The target is a ribbon-helix-helix CopG family protein from Eubacteriales.

Target sequence: MPSKKPILTIRTTEELIERLRKLSEEQNRSISNTAETILKNYLDELEAKQEKTERKKSLEKSSNTRTG

Starting minibinder: SLFEVTFDLDAPESEWDKKAQEASDQIDAVPISDLALLVAIAISISSGIKQLEAIIAALGGSPLAKKLKKLLKKLKKLLDKTIKKIIEGIANS

The two are predicted to dock like this:
């Protein structure tokens, strides 16, 4: 082993849950409303990423045609 | 910790399948009403996905990078499962 096994750990701690709960309390929102906001933002980012990828492909085709 | 999975990036895909199943079982065990835990798990998996994407990008088009894309697909399935449970939890709240 060059140094140590290369690993990826995904961990959810009680600290993370407490931070999430405190955020909801500071904003006077239920956990459900906080979850909905996070989920909406996730979906918006996913849709934007897909649109950006399709635009980039279209621009590359136009540029290649002009230069080619 | 309330949710945890570790992947050895040098392991065969069959070991990744076992670890992904362990993670899937932990997600299944979370009550749908525990939205805080489900959201925290989704955040944790999303962070892991971003870390793995950075590793894959650093490796370029190497054979290891191509193999790690299979692990990335498994993590995305875990995230999708978790988000579906969150949607169900919101709908039932």
């Amino acid at each position: 082993m060059p140094s140590k096994k290369p690993i990826l750990t995904i961990r959810t701690t009680e600290e993370l849950i407490e931070r999430l709960r405190k955020l909801s309390e500071e904003q006077n929102r239920s956990i459900s409303n906080t979850a909905e906001t996070i989920l909406k933002n996730y979906l918006d980012e996913l849709e934007a990423k897909q649109e950006k990828t399709e635009r980039k492909k279209s621009l590359e085709k136009s540029s290649n045609t002009r230069t080619g | 910790s309330l949710f945890e999975v570790t992947f050895d990036l040098d392991a065969p895909e069959s070991e990744w399948d076992k670890k992904a199943q362990e993670a899937s079982d932990q997600i299944d065990a979370v009550p749908i009403s525990d939205l805080a835990l489900l959201v925290a798990i989704a955040i944790s998996i999303s962070s892991g996905i971003k870390q793995l994407e950075a590793i894959i990008a650093a490796l370029g088009g190497s054979p290891l990078a191509k193999k790690l894309k299979k692990l990335l697909k498994k993590l995305k399935k875990l995230l999708d499962k978790t988000i579906k449970k969150i949607i169900e939890g919101i709908a039932n709240s």

Every structure and binding effect described here is a computed prediction, and nothing has been measured.

## Positions 40 and 53

Q: The starting design is our first reference. In its second helix, Ala40 rests against target Leu16 and Glu53 grazes target Lys49. Is predicted binding gained or reduced with Ala40Val + Glu53Pro?

A: Reduced. The candidate has no reliable binding pose. Valine may crowd a snug site, and proline tends to disrupt helices, so either mutation could be responsible.

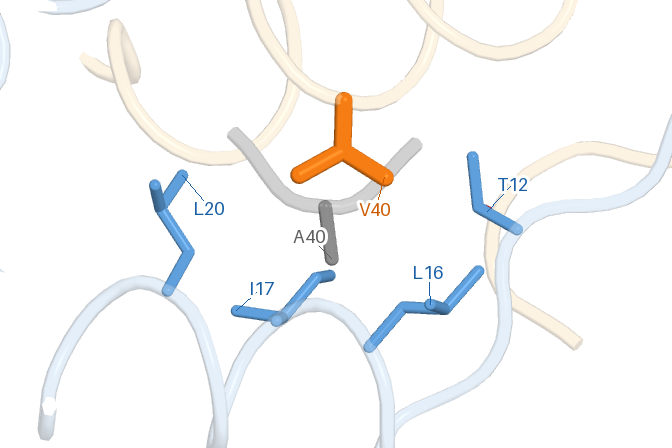
Ala40Val near target Thr12, Leu16, Ile17 and Leu20, with the old side chain gray, the new one orange and target residues blue. Only one of the repeated predictions is pictured each time, with dashes for its possible hydrogen bonds; the text goes by what most predictions agree on, which may be fewer bonds.

## Position 87

Q: Ile87, in the binder's third helix, leans on target Leu39. True or false: Ile87Leu is predicted to outperform the reference.

A: False, the two roughly tie. Leucine keeps the same contact, suggesting that this greasy patch accepts either shape. The reference keeps isoleucine.

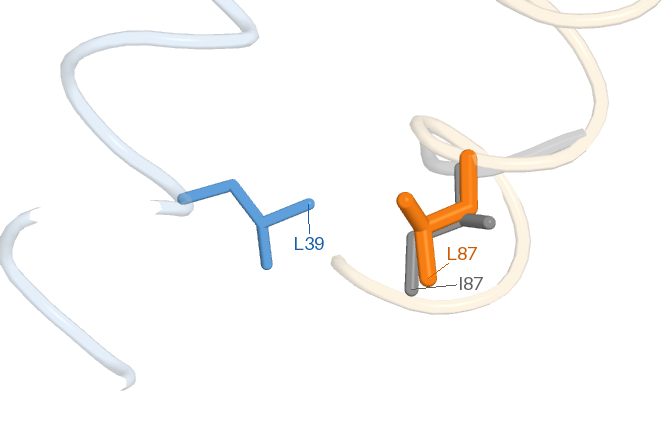
Ile87Leu beside target Leu39.

## Positions 2 and 90

Q: Leu2, in the binder's opening loop, makes a backbone hydrogen bond with target Thr12 and touches Glu14 and Ile17. Ile90, in helix three, meets target Ala35 and Glu36. How does Leu2Tyr + Ile90Thr change affinity?

A: It probably lowers it. No convincing complex emerges. Tyrosine may fit poorly where leucine sat, or threonine may supply too little nonpolar surface.

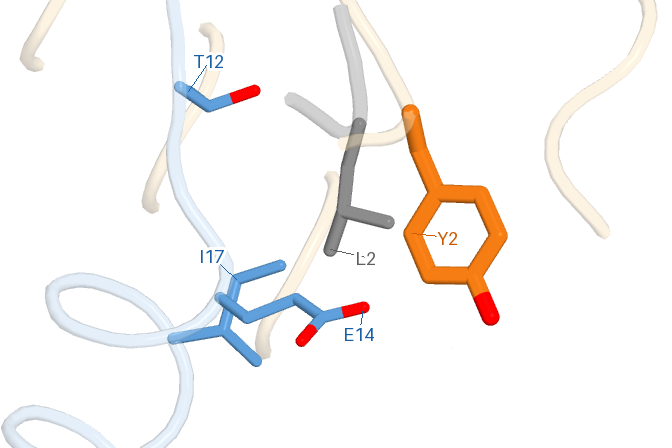
Leu2Tyr with target Thr12, Glu14 and Ile17.

## Positions 5, 7 and 44

Q: On the binder's strand, Val5 and Phe7 pair through their backbones with target Ile10 and Leu8, and Val5 also nestles against Ile10. Ser44, in helix two, hydrogen-bonds to target Thr12 and the Arg11 backbone. With Val5Tyr + Phe7Gly + Ser44Tyr, would the complex be more or less stable?

A: Much less stable, the prediction says, with no dependable pose. Glycine may loosen the strand, while the two tyrosines demand room that the interface may lack.

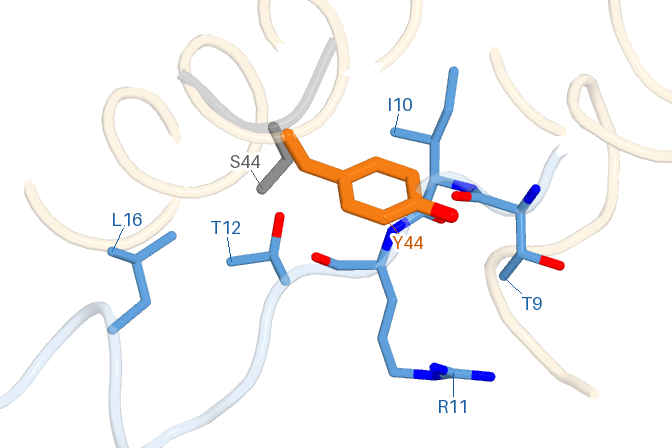
Ser44Tyr, laid onto the reference pose, near target Ile10, Arg11 and Thr12.

## Positions 35, 41 and 44

Q: Along the binder's second helix, Leu35 touches target Ser32, Ile41 touches target Thr12, and Ser44 bonds to target Arg11 and Thr12. What is the predicted net effect on binding of Leu35Asn + Ile41Gln + Ser44Glu?

A: A large net loss, and the binder's placement becomes uncertain. Two hydrophobic side chains turn polar and a small one becomes long and charged. Burying such groups without partners is costly, which could explain the result.

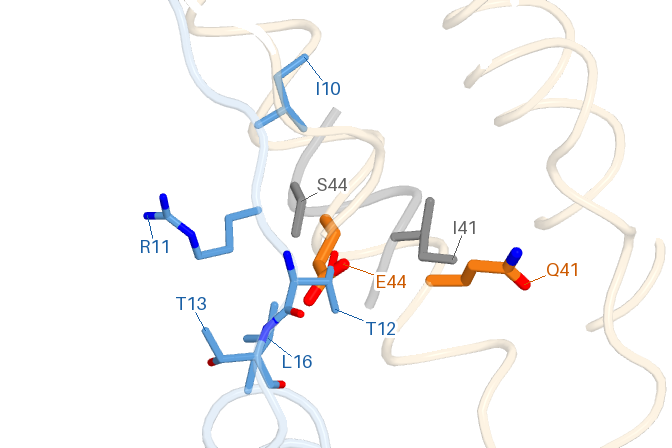
Ser44Glu and Ile41Gln, overlaid on the reference pose, around target Arg11, Thr12 and Leu16.

## Positions 7 and 10

Q: The binder's Phe7 pairs with the backbone of target Leu8, and Asp10, in the following loop, lies against target Pro6. Is predicted binding gained or reduced with Phe7Trp + Asp10Asn?

A: Gained, and this candidate becomes the reference. Trp7 keeps the backbone bond and adds packing against Leu8, while Asn10 only brushes Pro6. Binder Ile43 picks up target Leu16, and Val5 loses its packing with target Ile10. Either the larger ring or the removal of a charge might help.

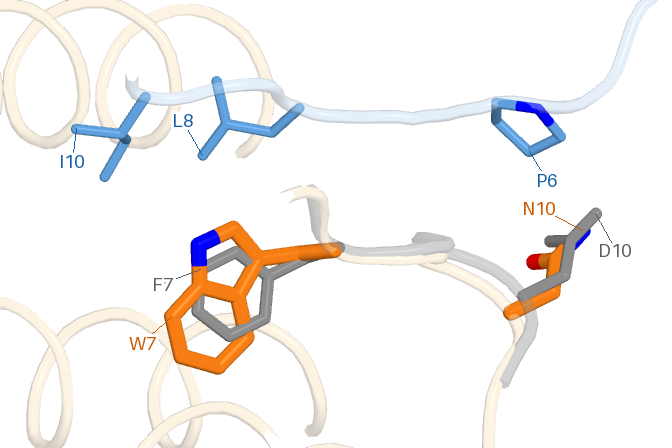
Phe7Trp and Asp10Asn with target Pro6, Leu8 and Ile10.

## Positions 7 and 42

Q: Trp7 now both bonds to and leans on target Leu8, while Ala42, in the binder's second helix, has no lasting contact. True or false: Trp7Phe + Ala42Met is predicted to outperform the reference.

A: True, and it takes over as the reference. Phe7 retains only the backbone bond, so tryptophan's extra packing appears dispensable. Met42 just reaches target Ile38 and Leu39, perhaps filling a hydrophobic gap. Binder Ala40 gains a backbone hydrogen bond to target Thr12 as Ile41 slips off that residue.

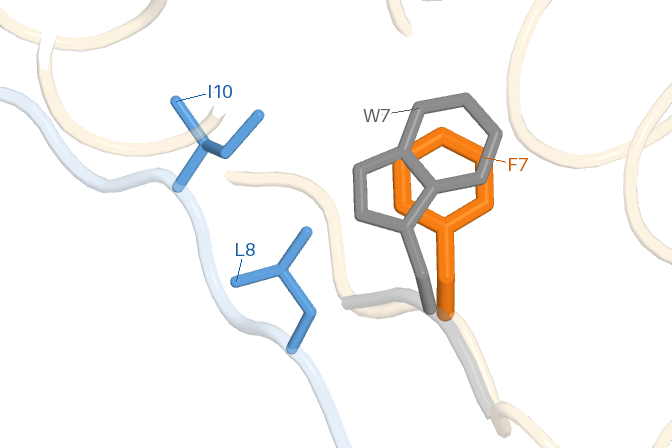
Trp7Phe beside target Leu8 and Ile10.

## Position 46

Q: Ser46, one helical turn beyond the binder's Met42, only skims target Tyr42. How does Ser46Ala change affinity?

A: It probably raises it, and Ala46 joins the reference. Alanine settles against the tyrosine. A methyl group likely suits that aromatic surface better than a hydroxyl does, and alanine also favors helices.

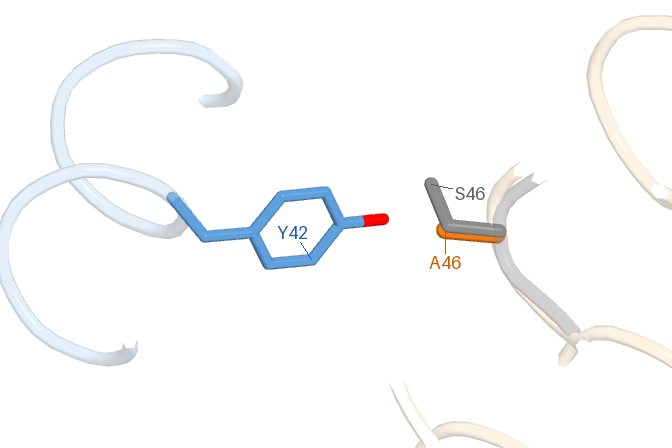
Ser46Ala next to target Tyr42.

## Positions 2, 5 and 39

Q: The binder's Leu2 bonds to target Thr12 and touches Glu14 and Ile17, while Val5 pairs with target Ile10. Val39, in helix two, sits among target Leu20, Ala35 and Ile38. Would Leu2Glu + Val5Ile + Val39Ile make the complex more or less stable?

A: Far less stable, as modelled. Both isoleucines keep their predecessors' contacts. Glu2 still bonds to Thr12 but loses the other two partners, and binder Phe3 stops packing against target Ile10. Placing a negative charge near target Glu14 is a plausible cause, although crowding by either isoleucine is also possible.

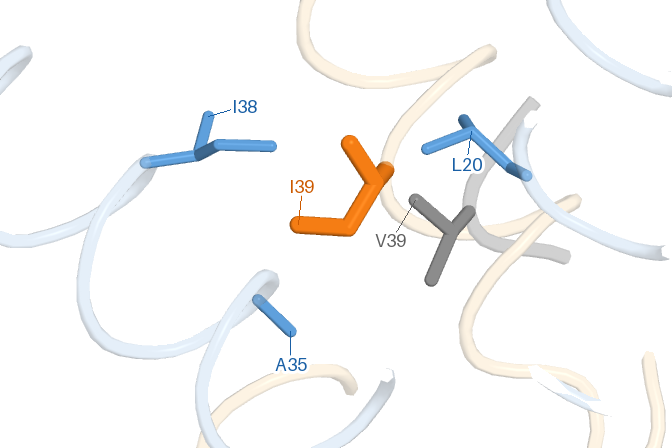
Val39Ile among target Leu20, Ala35 and Ile38.

## Position 42

Q: In the current reference, the binder's Met42 lies against target Tyr42. What is the predicted net effect on binding of Met42Ala?

A: A large net loss. Alanine makes no stable contact, and binder Ala40 loses its hydrogen bond to target Thr12. New contacts from binder Leu35 and Ile41 do not compensate. This single mutation shows that methionine matters here, probably because it can reach the target's hydrophobic helix face.

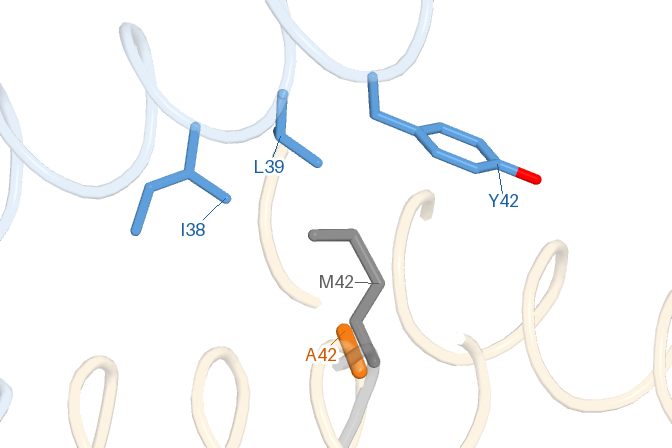
Met42Ala with target Ile38, Leu39 and Tyr42.

## Positions 7 and 51

Q: Two binder residues meet target Leu8: Phe7 through a backbone bond, and Gln51 by packing from helix two. Is predicted binding gained or reduced with Phe7Tyr + Gln51Ile?

A: Neither; it is about unchanged, and the reference stays. Both contacts survive. Backbone pairing needs no particular side chain, which may explain the tolerance at position 7.

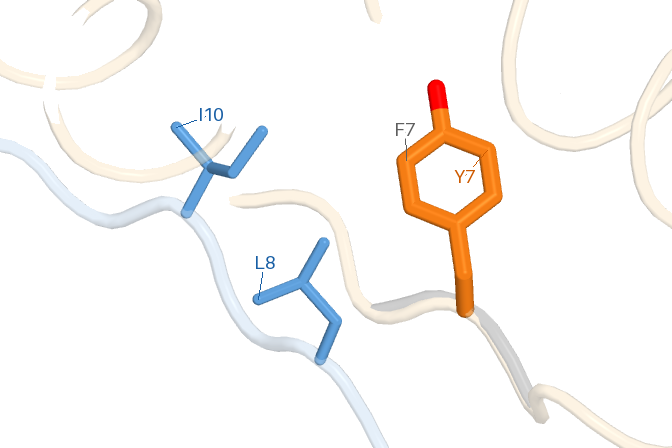
Phe7Tyr near target Leu8 and Ile10.

## Positions 1 and 39

Q: Ser1, at the binder's tip, touches target Arg11, and Val39 nestles among target Leu20, Ala35 and Ile38. True or false: Ser1Pro + Val39Ser is predicted to outperform the reference.

A: False, it would underperform. Pro1 holds on to Arg11, but Ser39 hardly reaches valine's three partners, and binder Met42 and Ile43 shift their contacts. A small polar group in a hydrophobic hollow is the likelier culprit, though it is not tested alone.

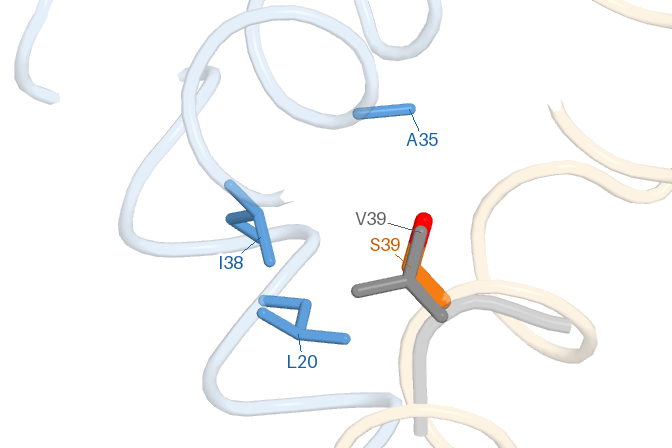
Val39Ser facing target Leu20, Ala35 and Ile38.

## Positions 8 and 35

Q: Asp8, on the binder's strand, lightly contacts target Lys5, Pro6 and Ile7. Leu35, early in helix two, rests on target Ser32. How does Asp8Val + Leu35Ala change affinity?

A: It probably lowers it. Val8 touches Lys5, and Ala35 meets target Ile31 in place of Ser32. Binder Met42 loses target Tyr42, and Ile90 loses target Ala35. The cost could come from removing an acid beside a lysine, from shrinking the leucine, or both.

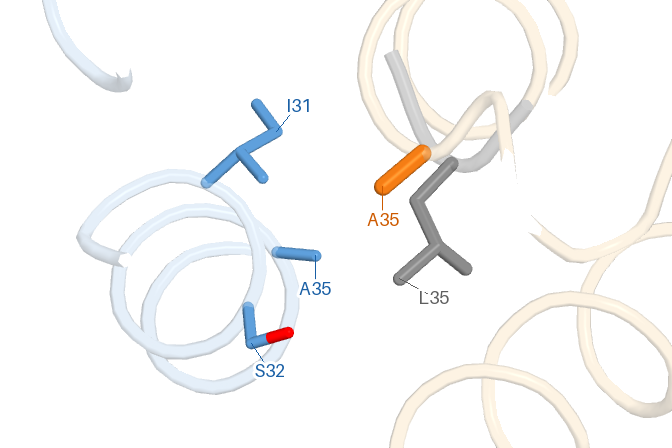
Leu35Ala with target Ile31, Ser32 and Ala35.

## Positions 37, 42 and 43

Q: In the binder's second helix, Leu37, Met42 and Ile43 contact target Ile17, Tyr42 and Leu16, respectively. Would Leu37His + Met42Ala + Ile43Leu leave the complex more or less stable?

A: It is predicted to be much less stable. His37 stays against Ile17, Leu43 switches to target Leu20, and Ala42 again has no lasting partner. Met42Ala alone causes a large drop, so this result says little about the other two mutations.

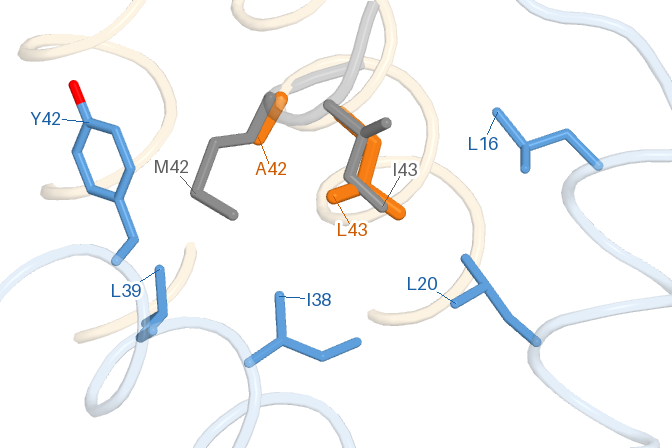
Ile43Leu and Met42Ala near target Leu16, Leu20, Ile38, Leu39 and Tyr42.

## Positions 42 and 44

Q: The binder's Met42 leans on target Tyr42, and Ser44 hydrogen-bonds to target Thr12 and the Arg11 backbone. What is the predicted net effect on binding of Met42Phe + Ser44Gln?

A: A net loss, despite broader contact. Phe42 spans target Ile38, Leu39 and Tyr42. Gln44 keeps the Arg11 bond and presses against target Arg11, Thr12 and Leu16, but the Thr12 hydrogen bonds from binder positions 40 and 44 disappear. The added bulk may nudge the helix out of place.

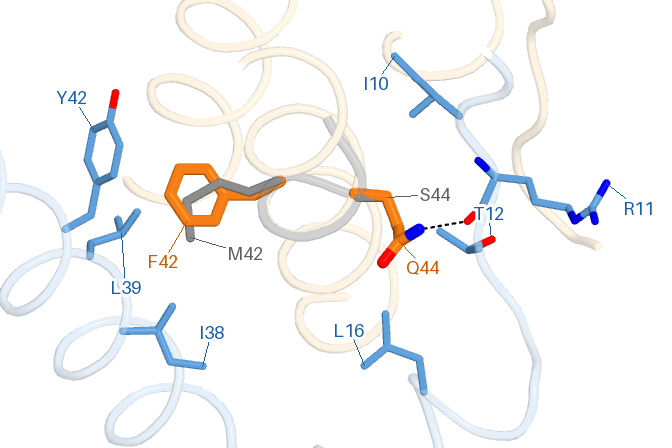
Ser44Gln and Met42Phe with target Arg11, Thr12, Leu16, Ile38, Leu39 and Tyr42.

## Positions 7, 37 and 75

Q: The binder's Phe7 pairs with target Leu8, Leu37 touches target Ile17, and Leu75 reaches target Ile10 from helix three. Is predicted binding gained or reduced with Phe7Met + Leu37His + Leu75Val?

A: Gained, so all three enter the reference. Met7 and His37 preserve the old contacts, while Val75 only grazes Ile10. Binder Ile45 now meets target Ile10, Leu52 meets target Leu8, and Ser44 sits snugly against target Thr12. Slimmer side chains may let helix two settle closer, but no single mutation can take the credit.

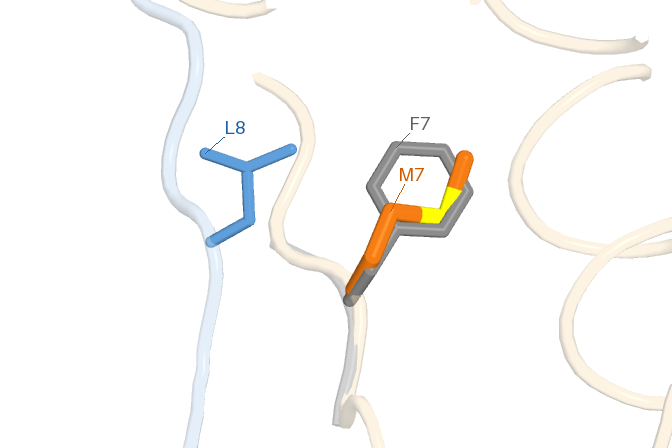
Phe7Met beside target Leu8.

## Position 54

Q: Ala54, in the binder's second helix, has no consistent contact with the target. True or false: Ala54Gly is predicted to outperform the reference.

A: False, they roughly tie, and alanine stays. Glycine makes no regular contact either. Binder Val5 and Ile83 lose packing with target Ile10 and Tyr42, distant changes with no obvious explanation.

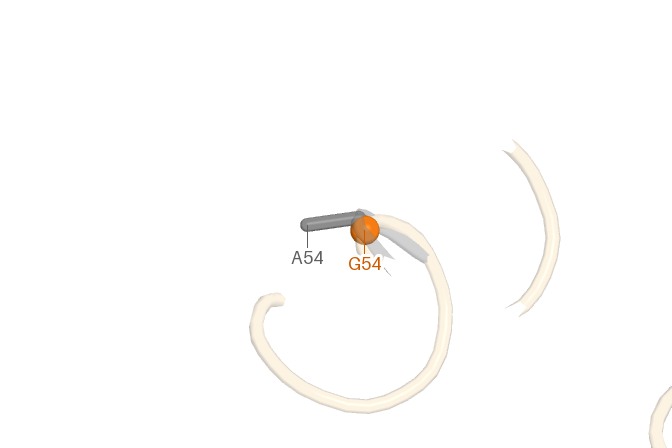
Ala54Gly, with no target residue close enough to draw.

## What the predictions favor

The best design carries Phe7Met + Asp10Asn + Leu37His + Ala42Met + Ser46Ala + Leu75Val. It has a confidently modelled interface and is predicted to bind far better than the start.

Final sequence: SLFEVTMDLNAPESEWDKKAQEASDQIDAVPISDLAHLVAIMISIASGIKQLEAIIAALGGSPLAKKLKKLLKKVKKLLDKTIKKIIEGIANS

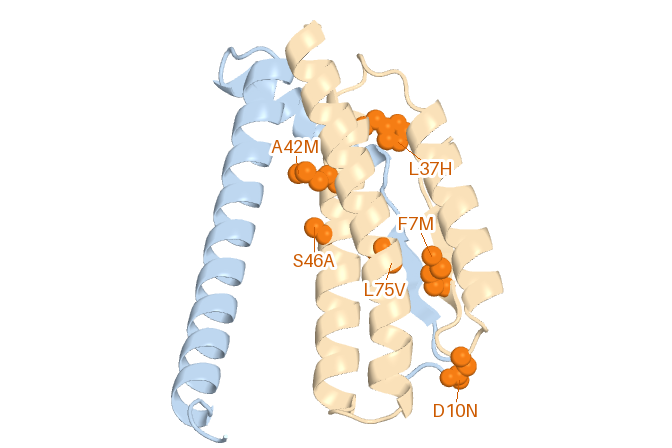
The final complex, with the target pale blue, the binder pale orange and side chains that differ from the start as orange spheres.

The predictions favor a binder whose residues 3, 5, 7 and 9 pair with the backbone of target Thr12, Ile10, Leu8 and Pro6. Position 7 accommodates several large side chains. Alongside, the binder's acidic Glu4 and Asp8 form salt bridges with target Arg11 and Lys5.

The clearest preferences, each shown by a single mutation, are in helix two: long, flexible methionine at 42 and small, nonpolar alanine at 46, both against target Tyr42. Helix three extends this hydrophobic cover, with isoleucine or leucine at 87 meeting target Leu39.

Combined mutations suggest, less firmly, keeping leucine at binder positions 2 and 35, valine at 39, alanine at 40 and a small hydrogen-bonding serine at 44. Avoid shortening Met42 to alanine, and be wary of bulk at 44, polar groups at 39, a negative charge at 2, glycine in the strand and proline in the helix.